# A nanobody against bacterial ribosomal protein bL21

The target is the bacterial large ribosomal subunit protein bL21: MTKYALVETGGKQYKFEAGKTYKIEKIAAEVGAEVVFDKILSLHNEENADFGTPYIQKAKIKATIVEQFKDKKIKIIKFKRRKHHLKTQGHRQLLTKIKVNTIEVK

The starting nanobody, numbered sequentially rather than by an antibody scheme: DVQLVESGGGLVQAGGSLRVSCAASGRTFSLKGMGWFRQAPGKEREFVAAIQLEYGVTYYADSVKGRFTISRDSAKNTVYLQMNSLKPEDTAVYYCAASTSVSKYDLERAEGYDYWGQGTQVTVSS

Modelled complex:
Amino acid sequence: MTKYALVETGGKQYKFEAGKTYKIEKIAAEVGAEVVFDKILSLHNEENADFGTPYIQKAKIKATIVEQFKDKKIKIIKFKRRKHHLKTQGHRQLLTKIKVNTIEVK
Amino acid sequence: DVQLVESGGGLVQAGGSLRVSCAASGRTFSLKGMGWFRQAPGKEREFVAAIQLEYGVTYYADSVKGRFTISRDSAKNTVYLQMNSLKPEDTAVYYCAASTSVSKYDLERAEGYDYWGQGTQVTVSS
């Protein structure tokens, strides 16, 4: 019984467990869409791990997009000597919240 | 460049099933979506189904929802269209297309696709 999977997506690695949610790099899809992750580096149960070369060929993870959002805008306040003006700069990452539904192994 | 080769077309009775496939070859690293369009005699080409290759997000024309399923292989350069509960009005040449876009807008429109196959005939008899 798989407890978690190490998954590569969006240039990053995540430990996915079924039933849990994660904020990951944006996936261009609507809320409610089912997505499939198949770049699975390893599968872990309580006692053993299976490792891919580099990916496990007979596994996939199904997840549902639950939210599309941008990170909070980060105010960057710059003070210039004797000018007293405030310069704010919005900086945001595009993120997608997913719920992992199943880790499927053939 | 990218080449698309469809296969799996043929003649099938109404109510039956057929699976068509499309293999992409060449410079496929830029492809982000693939889809199927169809053209019946005397009609304009219409959208059937599309899939985002990386994450498997799918889109379907209303006329085929619940009957057709698009999927892709693990290498993400071959897509399949499983067609169930076929009707005579599904008779058409089915064209595979590939796109460098992931957006729903582009993937549901012929204009959103950069590469096209030569088509495979699907004929549904009553």

All structures and effects described here were computed, not measured, and real binding may differ.

## CDR2 and the target's hydrophobic patch

The first design carried Y55->F + G56->N in the nanobody's CDR2. Y55 had packed against target I27, V35 and F37, hydrogen-bonded to target T9, and paired its backbone with that of target V36. G56 had only grazed target E34. The design ranked far lower than the start, with no reliable binding pose, and was dropped. Phenylalanine lacks tyrosine's hydroxyl, and asparagine restricts the backbone more than glycine does, so either mutation could have been responsible.

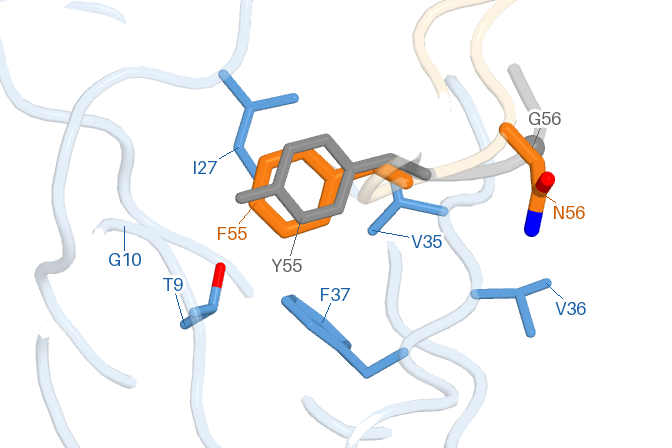
Y55->F + G56->N near target T9, I27, V35, V36 and F37, with old side chains in gray, new ones in orange and target residues in blue. Here and below, any dashes link polar atoms that lie close in one sampled model; only those that persist from model to model count as bonds in the text.

Y55->S + V102->I changed the same tyrosine along with a CDR3 valine that had rested against target A28. Binding was predicted to be greatly impaired, and the starting design stayed in place. The model could not position the variant with confidence. Serine is probably too small to cover the hydrophobic patch, although the bulkier isoleucine may have contributed.

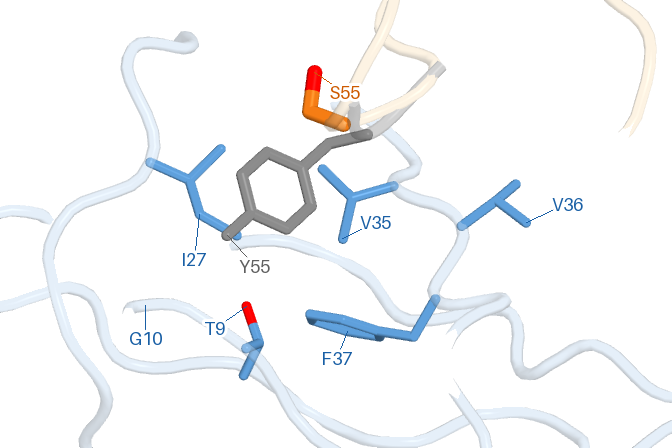
Y55->S, overlaid on the earlier pose, near target T9, I27, V35, V36 and F37.

## The inner stretch of CDR3

T100->S + Y105->R replaced two CDR3 residues that had made no consistent contact with the target. The modelled interface improved, and this became the best design so far, carrying both mutations forward. Neither new residue held a steady contact either, but the interface shifted elsewhere. Binder E54 gained hydrogen bonds to target T9 and the backbone of target G10, and binder Y59 gained one to the backbone of target A28. Y55 lost its bond to T9, and salt bridges from binder K76 and K104 to target D38 and E30, respectively, disappeared. One or both mutations may have reshaped CDR3 and changed how the nanobody sat.

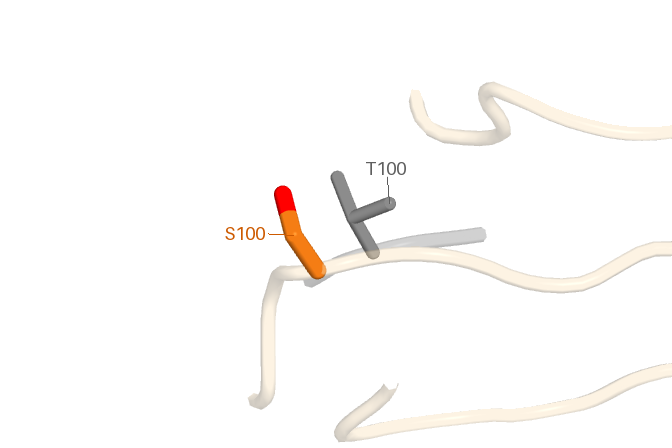
T100->S, with no target residue close enough to be drawn.

Next door, S99->T altered another CDR3 residue without a steady target partner. This design was expected to be a much weaker binder than the best so far and was not kept. Threonine also stayed clear of the target, and binder Y59 lost its bond to target A28. Its extra methyl group may have disturbed the loop, but the contacts do not explain so large a drop.

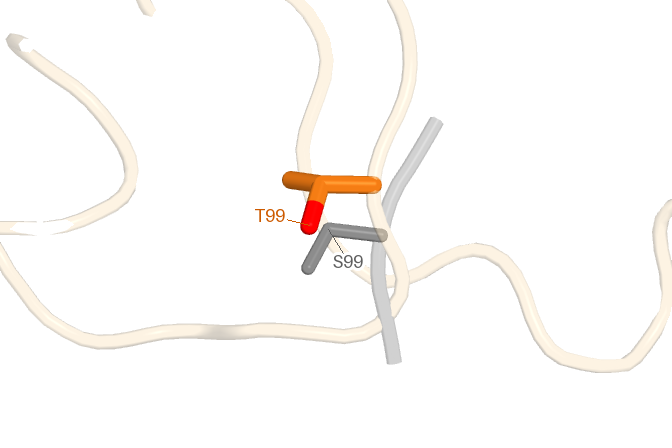
S99->T, with no target residue near enough to show.

## CDR2 from target K39 to A28

E54->R + Y55->W changed adjacent CDR2 residues. E54 had bonded to target T9 and G10 and formed a salt bridge with target K39, while Y55 had covered the hydrophobic patch. The design ranked far below the best so far and yielded no dependable pose. Arginine would bring a positive charge toward K39, and tryptophan might not fit the tyrosine's space, but their effects could not be separated.

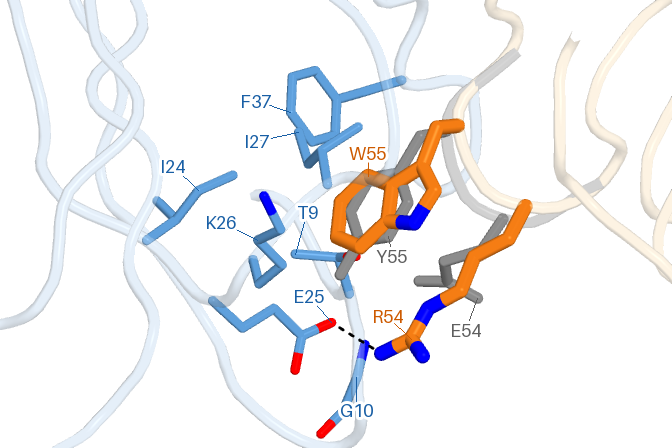
E54->R + Y55->W near target T9, G10, I24, K26, I27 and F37.

E54->P changed only the glutamate that had linked to target T9, G10 and K39. The mutation was predicted to impair binding and was discarded. Proline merely brushed T9. With no charge and no side-chain hydrogen-bonding group, it could not replace the carboxylate, which probably accounted for the loss.

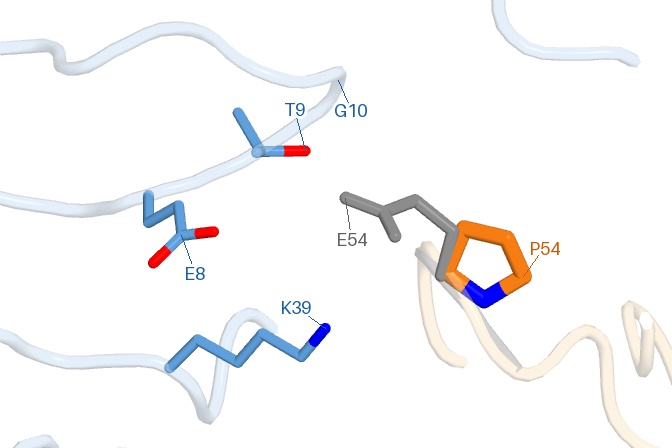
E54->P beside target E8, T9, G10 and K39.

G56->I put a branched side chain where the binder's glycine had lain in faint contact with target E34 and V36. The modelled interface deteriorated sharply relative to the best design so far, leaving no trustworthy pose. Glycine can adopt backbone angles that isoleucine strongly disfavors, so the mutation may have distorted the loop beside Y55.

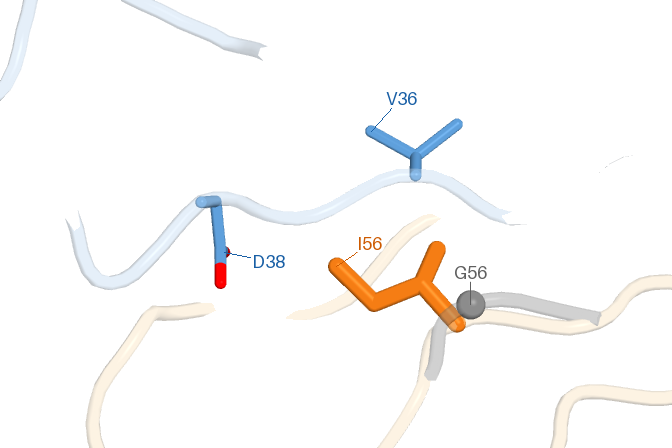
G56->I beside target V36 and D38.

In Q52->L + Y55->L, leucines replaced a CDR2 glutamine that had hydrogen-bonded to the backbone of target A28 and the tyrosine on the hydrophobic patch. A far weaker binder was expected, and the design was set aside. No convincing complex emerged. Leucine cannot make the glutamine's side-chain bond and lacks the tyrosine's flat ring, and either loss could have mattered.

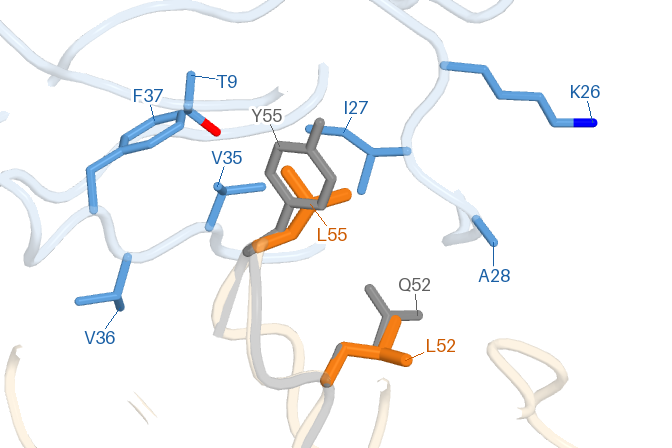
Q52->L + Y55->L, overlaid on the earlier pose, near target T9, I27, A28, V35, V36 and F37.

E54->R + Y55->E reversed the charge of the residue paired with target K39 and introduced an acid in place of the ring against target I27, V35 and F37. The design ranked much lower than the best so far, and its placement was uncertain. Moving the negative charge one position along was apparently no substitute, perhaps because it then faced a nonpolar surface.

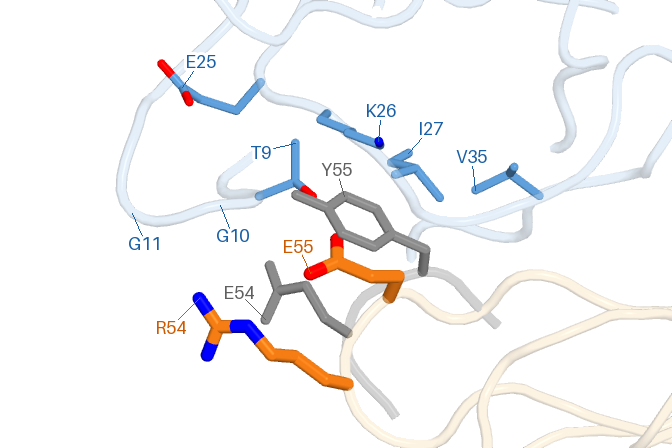
E54->R + Y55->E near target T9, G10, E25, K26, I27 and V35.

E54->S substituted a short, neutral side chain for the glutamate that had reached target T9, G10 and K39. Binding was predicted to be severely impaired, so the glutamate stayed. The model found no secure pose. Serine can form hydrogen bonds but lacks glutamate's reach and charge. The contacts did not reveal why it fared worse than proline.

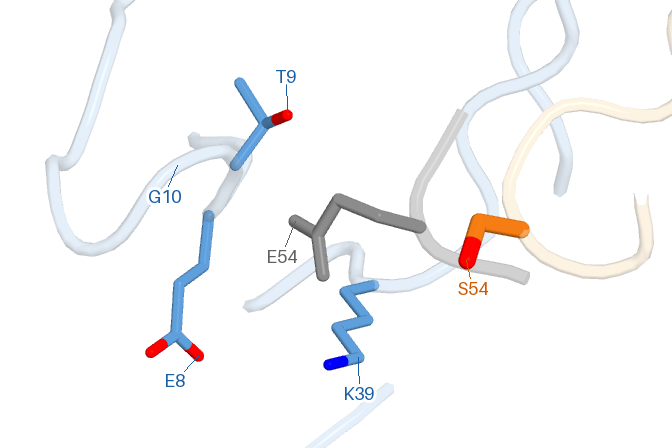
E54->S beside target E8, T9, G10 and K39.

## Around target A28 and A29

V102->R changed the CDR3 valine that had packed against target A28. Compared with the best design so far, the modelled interface deteriorated badly, and no pose could be trusted. An alanine offers a small nonpolar surface, which probably suited compact valine better than long, charged arginine.

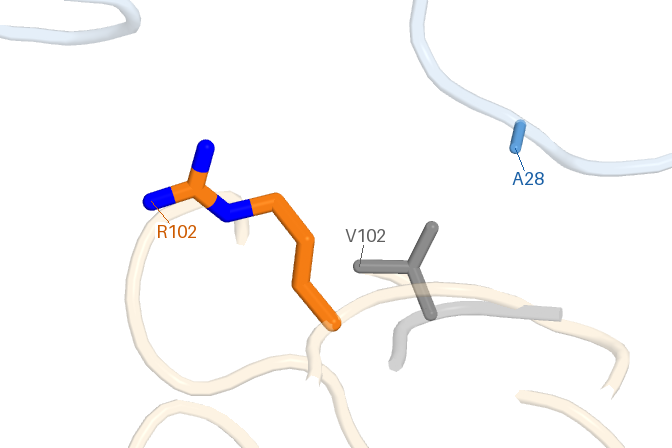
V102->R beside target A28.

V57->H replaced the CDR2 valine that had leaned on target A29. The design ranked far lower and was not carried forward. It had no well-defined position on the target. Histidine is wider and more polar than valine and may have fitted this small hydrophobic contact poorly.

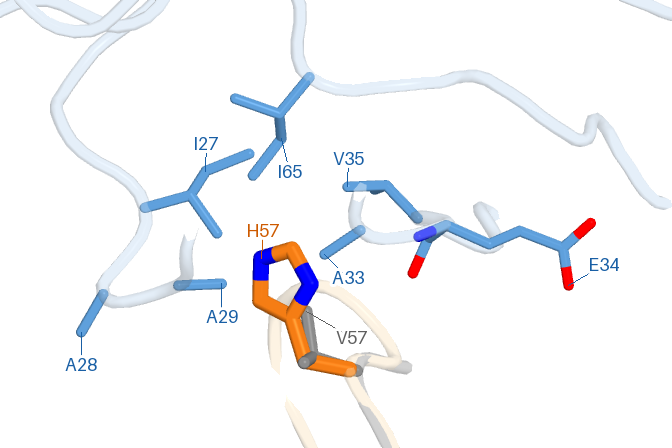
V57->H, overlaid on the earlier pose, near target I27, A28, A29, E34 and V35.

Q52->R lengthened and charged the binder side chain that had bonded to the backbone of target A28. This design was expected to be a much weaker binder than the best so far, and it produced no reliable complex. Arginine can donate hydrogen bonds, so the difficulty may have been fitting its longer side chain where the glutamine's amide had sat.

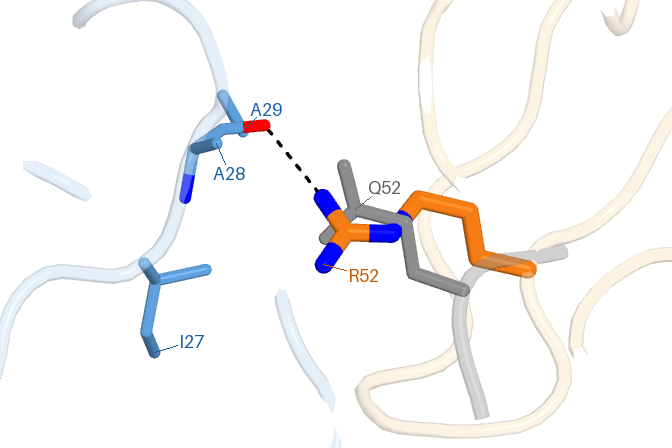
Q52->R beside target I27, A28 and A29.

Y55->H + V57->F changed the binder residues that had packed against the target's hydrophobic patch and A29, respectively. Together they were predicted to impair binding greatly, and neither was kept. The pose was again unresolved. Both new side chains are aromatic, but histidine offers less nonpolar surface than tyrosine and phenylalanine needs more room than valine. Either mismatch was a plausible cause.

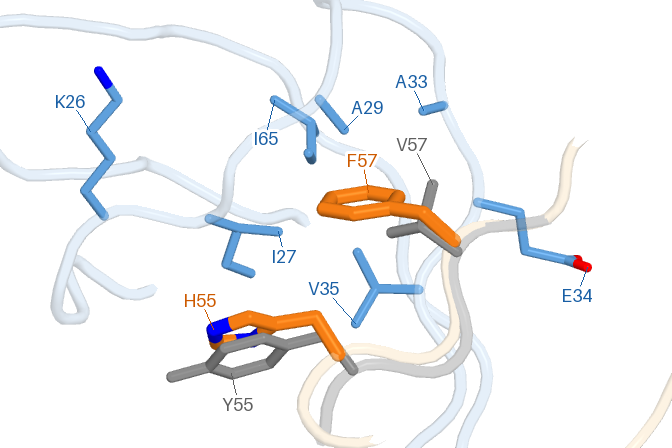
Y55->H + V57->F, overlaid on the earlier pose, near target I27, A29, E34 and V35.

Y55->K + V57->P replaced the same two packing residues, of which Y55 had also paired with the backbone of target V36. The design fell far below the best so far in the ranking, with no credible pose. Lysine may have brought charge onto the hydrophobic patch, and proline may have bent the backbone near that pairing.

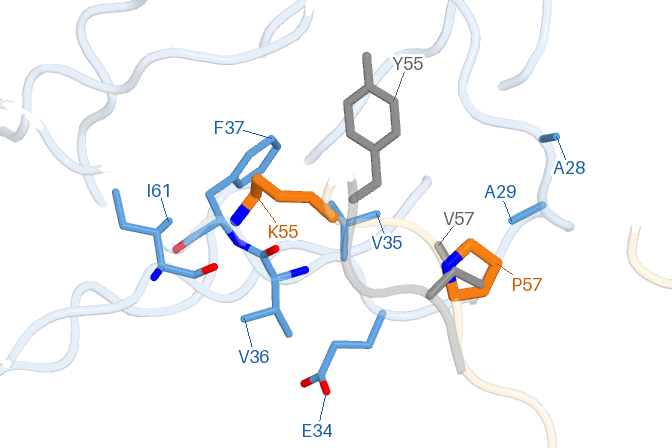
Y55->K + V57->P, overlaid on the earlier pose, near target A28, A29, V35, V36 and F37.

V102->S made the binder side chain against target A28 smaller and polar. The modelled interface deteriorated steeply, and the valine was retained. The variant could not be placed with any certainty. Since both serine and arginine fared poorly here as single mutations, nonpolar character probably mattered, and not just size.

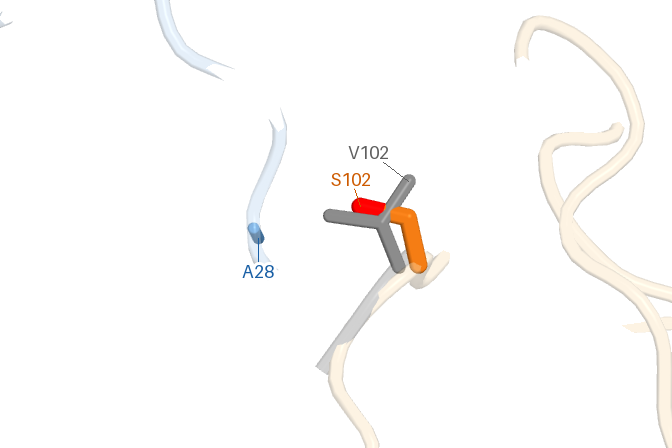
V102->S beside target A28.

## Positions in CDR1 and CDR2

G56->W introduced a large ring at the CDR2 glycine that had skimmed target E34 and V36. The design ranked lower than the best so far and was dropped. Tryptophan packed against target V36, D38 and K60 and hydrogen-bonded to D38. The bond from binder Y55 to target T9 and the salt bridge from binder K104 to target E30 returned. However, binder E54 lost its bonds to target T9 and G10, and binder Y59 its bond to target A28.

The new contacts apparently did not repay that rearrangement. Because tryptophan fared less badly than the smaller isoleucine, bulk alone could not explain the preference for glycine.

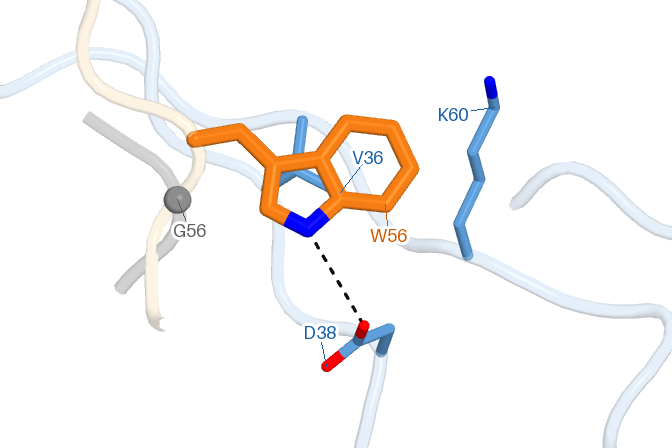
G56->W beside target V36, D38 and K60.

G33->S added a small side chain at a CDR1 position that had no lasting target contact. The mutation was predicted to improve binding and was kept, giving a new best design so far. Serine made no steady contact either, and binder Y59 lost its bond to target A28, suggesting that this bond was dispensable. Serine may have steadied the nanobody's loops, though the contacts did not account for the gain.

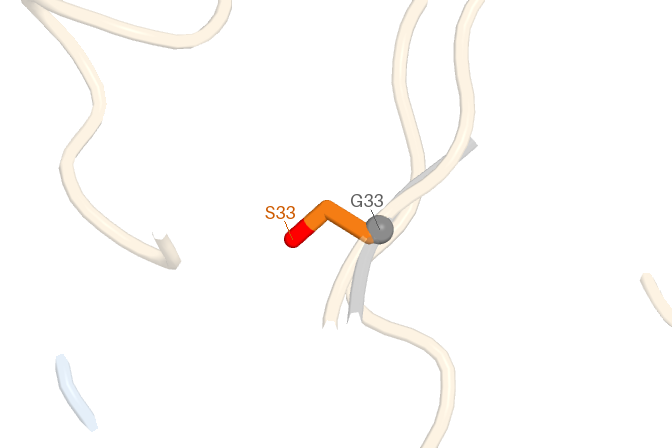
G33->S, with no target residue within drawing distance.

Q52->E swapped an acid for the CDR2 amide that had bonded to the backbone of target A28. The result was expected to be a far weaker binder than the design carrying G33->S and was rejected. Glutamate made no steady target contact, and binder V102 no longer packed against A28. Glutamate matches glutamine in shape but normally cannot donate a side-chain hydrogen bond, so the glutamine had probably served as a donor to a backbone carbonyl.

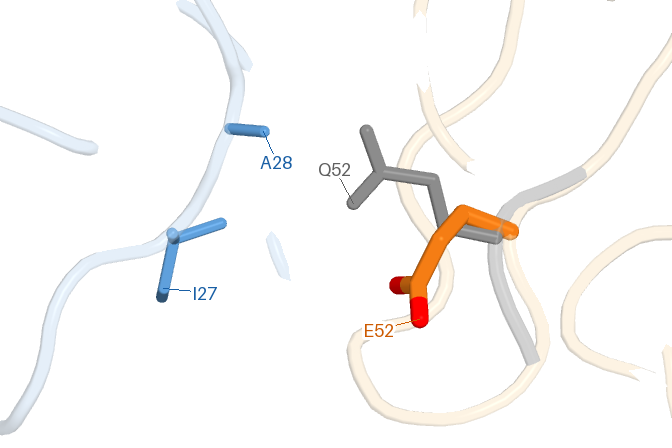
Q52->E beside target I27 and A28.

## The interface as a whole

The best design overall carried G33->S + T100->S + Y105->R. It ranked far higher than the start, and its interface was predicted with confidence.

Its sequence was: DVQLVESGGGLVQAGGSLRVSCAASGRTFSLKSMGWFRQAPGKEREFVAAIQLEYGVTYYADSVKGRFTISRDSAKNTVYLQMNSLKPEDTAVYYCAASSSVSKRDLERAEGYDYWGQGTQVTVSS

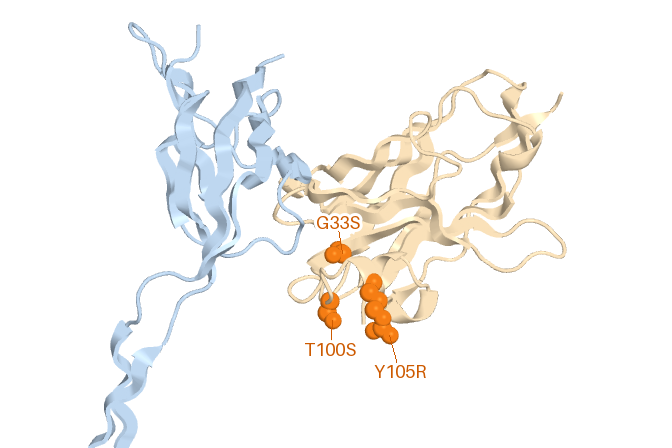
The final complex, with the target in pale blue, the binder in pale orange and side chains that differ from the start as orange spheres.

In this model, binder Q52, E54, Y55, V57 and V102 held the core of the site, and the framework also took part. Binder R72 bonded to the backbone of target V36 and formed a salt bridge with target D38. Binder S74 hydrogen-bonded to D38 and packed against target K39, while binder D73 lay close to D38, a possible source of repulsion. None of these framework residues was mutated.

The predictions favor a binder with glutamine at 52 to bond to the backbone of target A28, and glutamate at 54 to reach target T9, G10 and K39. They favor tyrosine at 55, covering target I27, V35 and F37 and pairing with the V36 backbone, although it was never mutated alone. Glycine is preferred at 56, and compact, nonpolar valines at 57 and 102 against target A29 and A28.

They disfavor charge at 52, loss of the acid at 54, bulky residues at 56, polar replacements for either valine, and even threonine at 99. The predicted gains came from leaving the contact residues intact and changing positions with no steady target contact: serine at 33, and serine at 100 together with arginine at 105.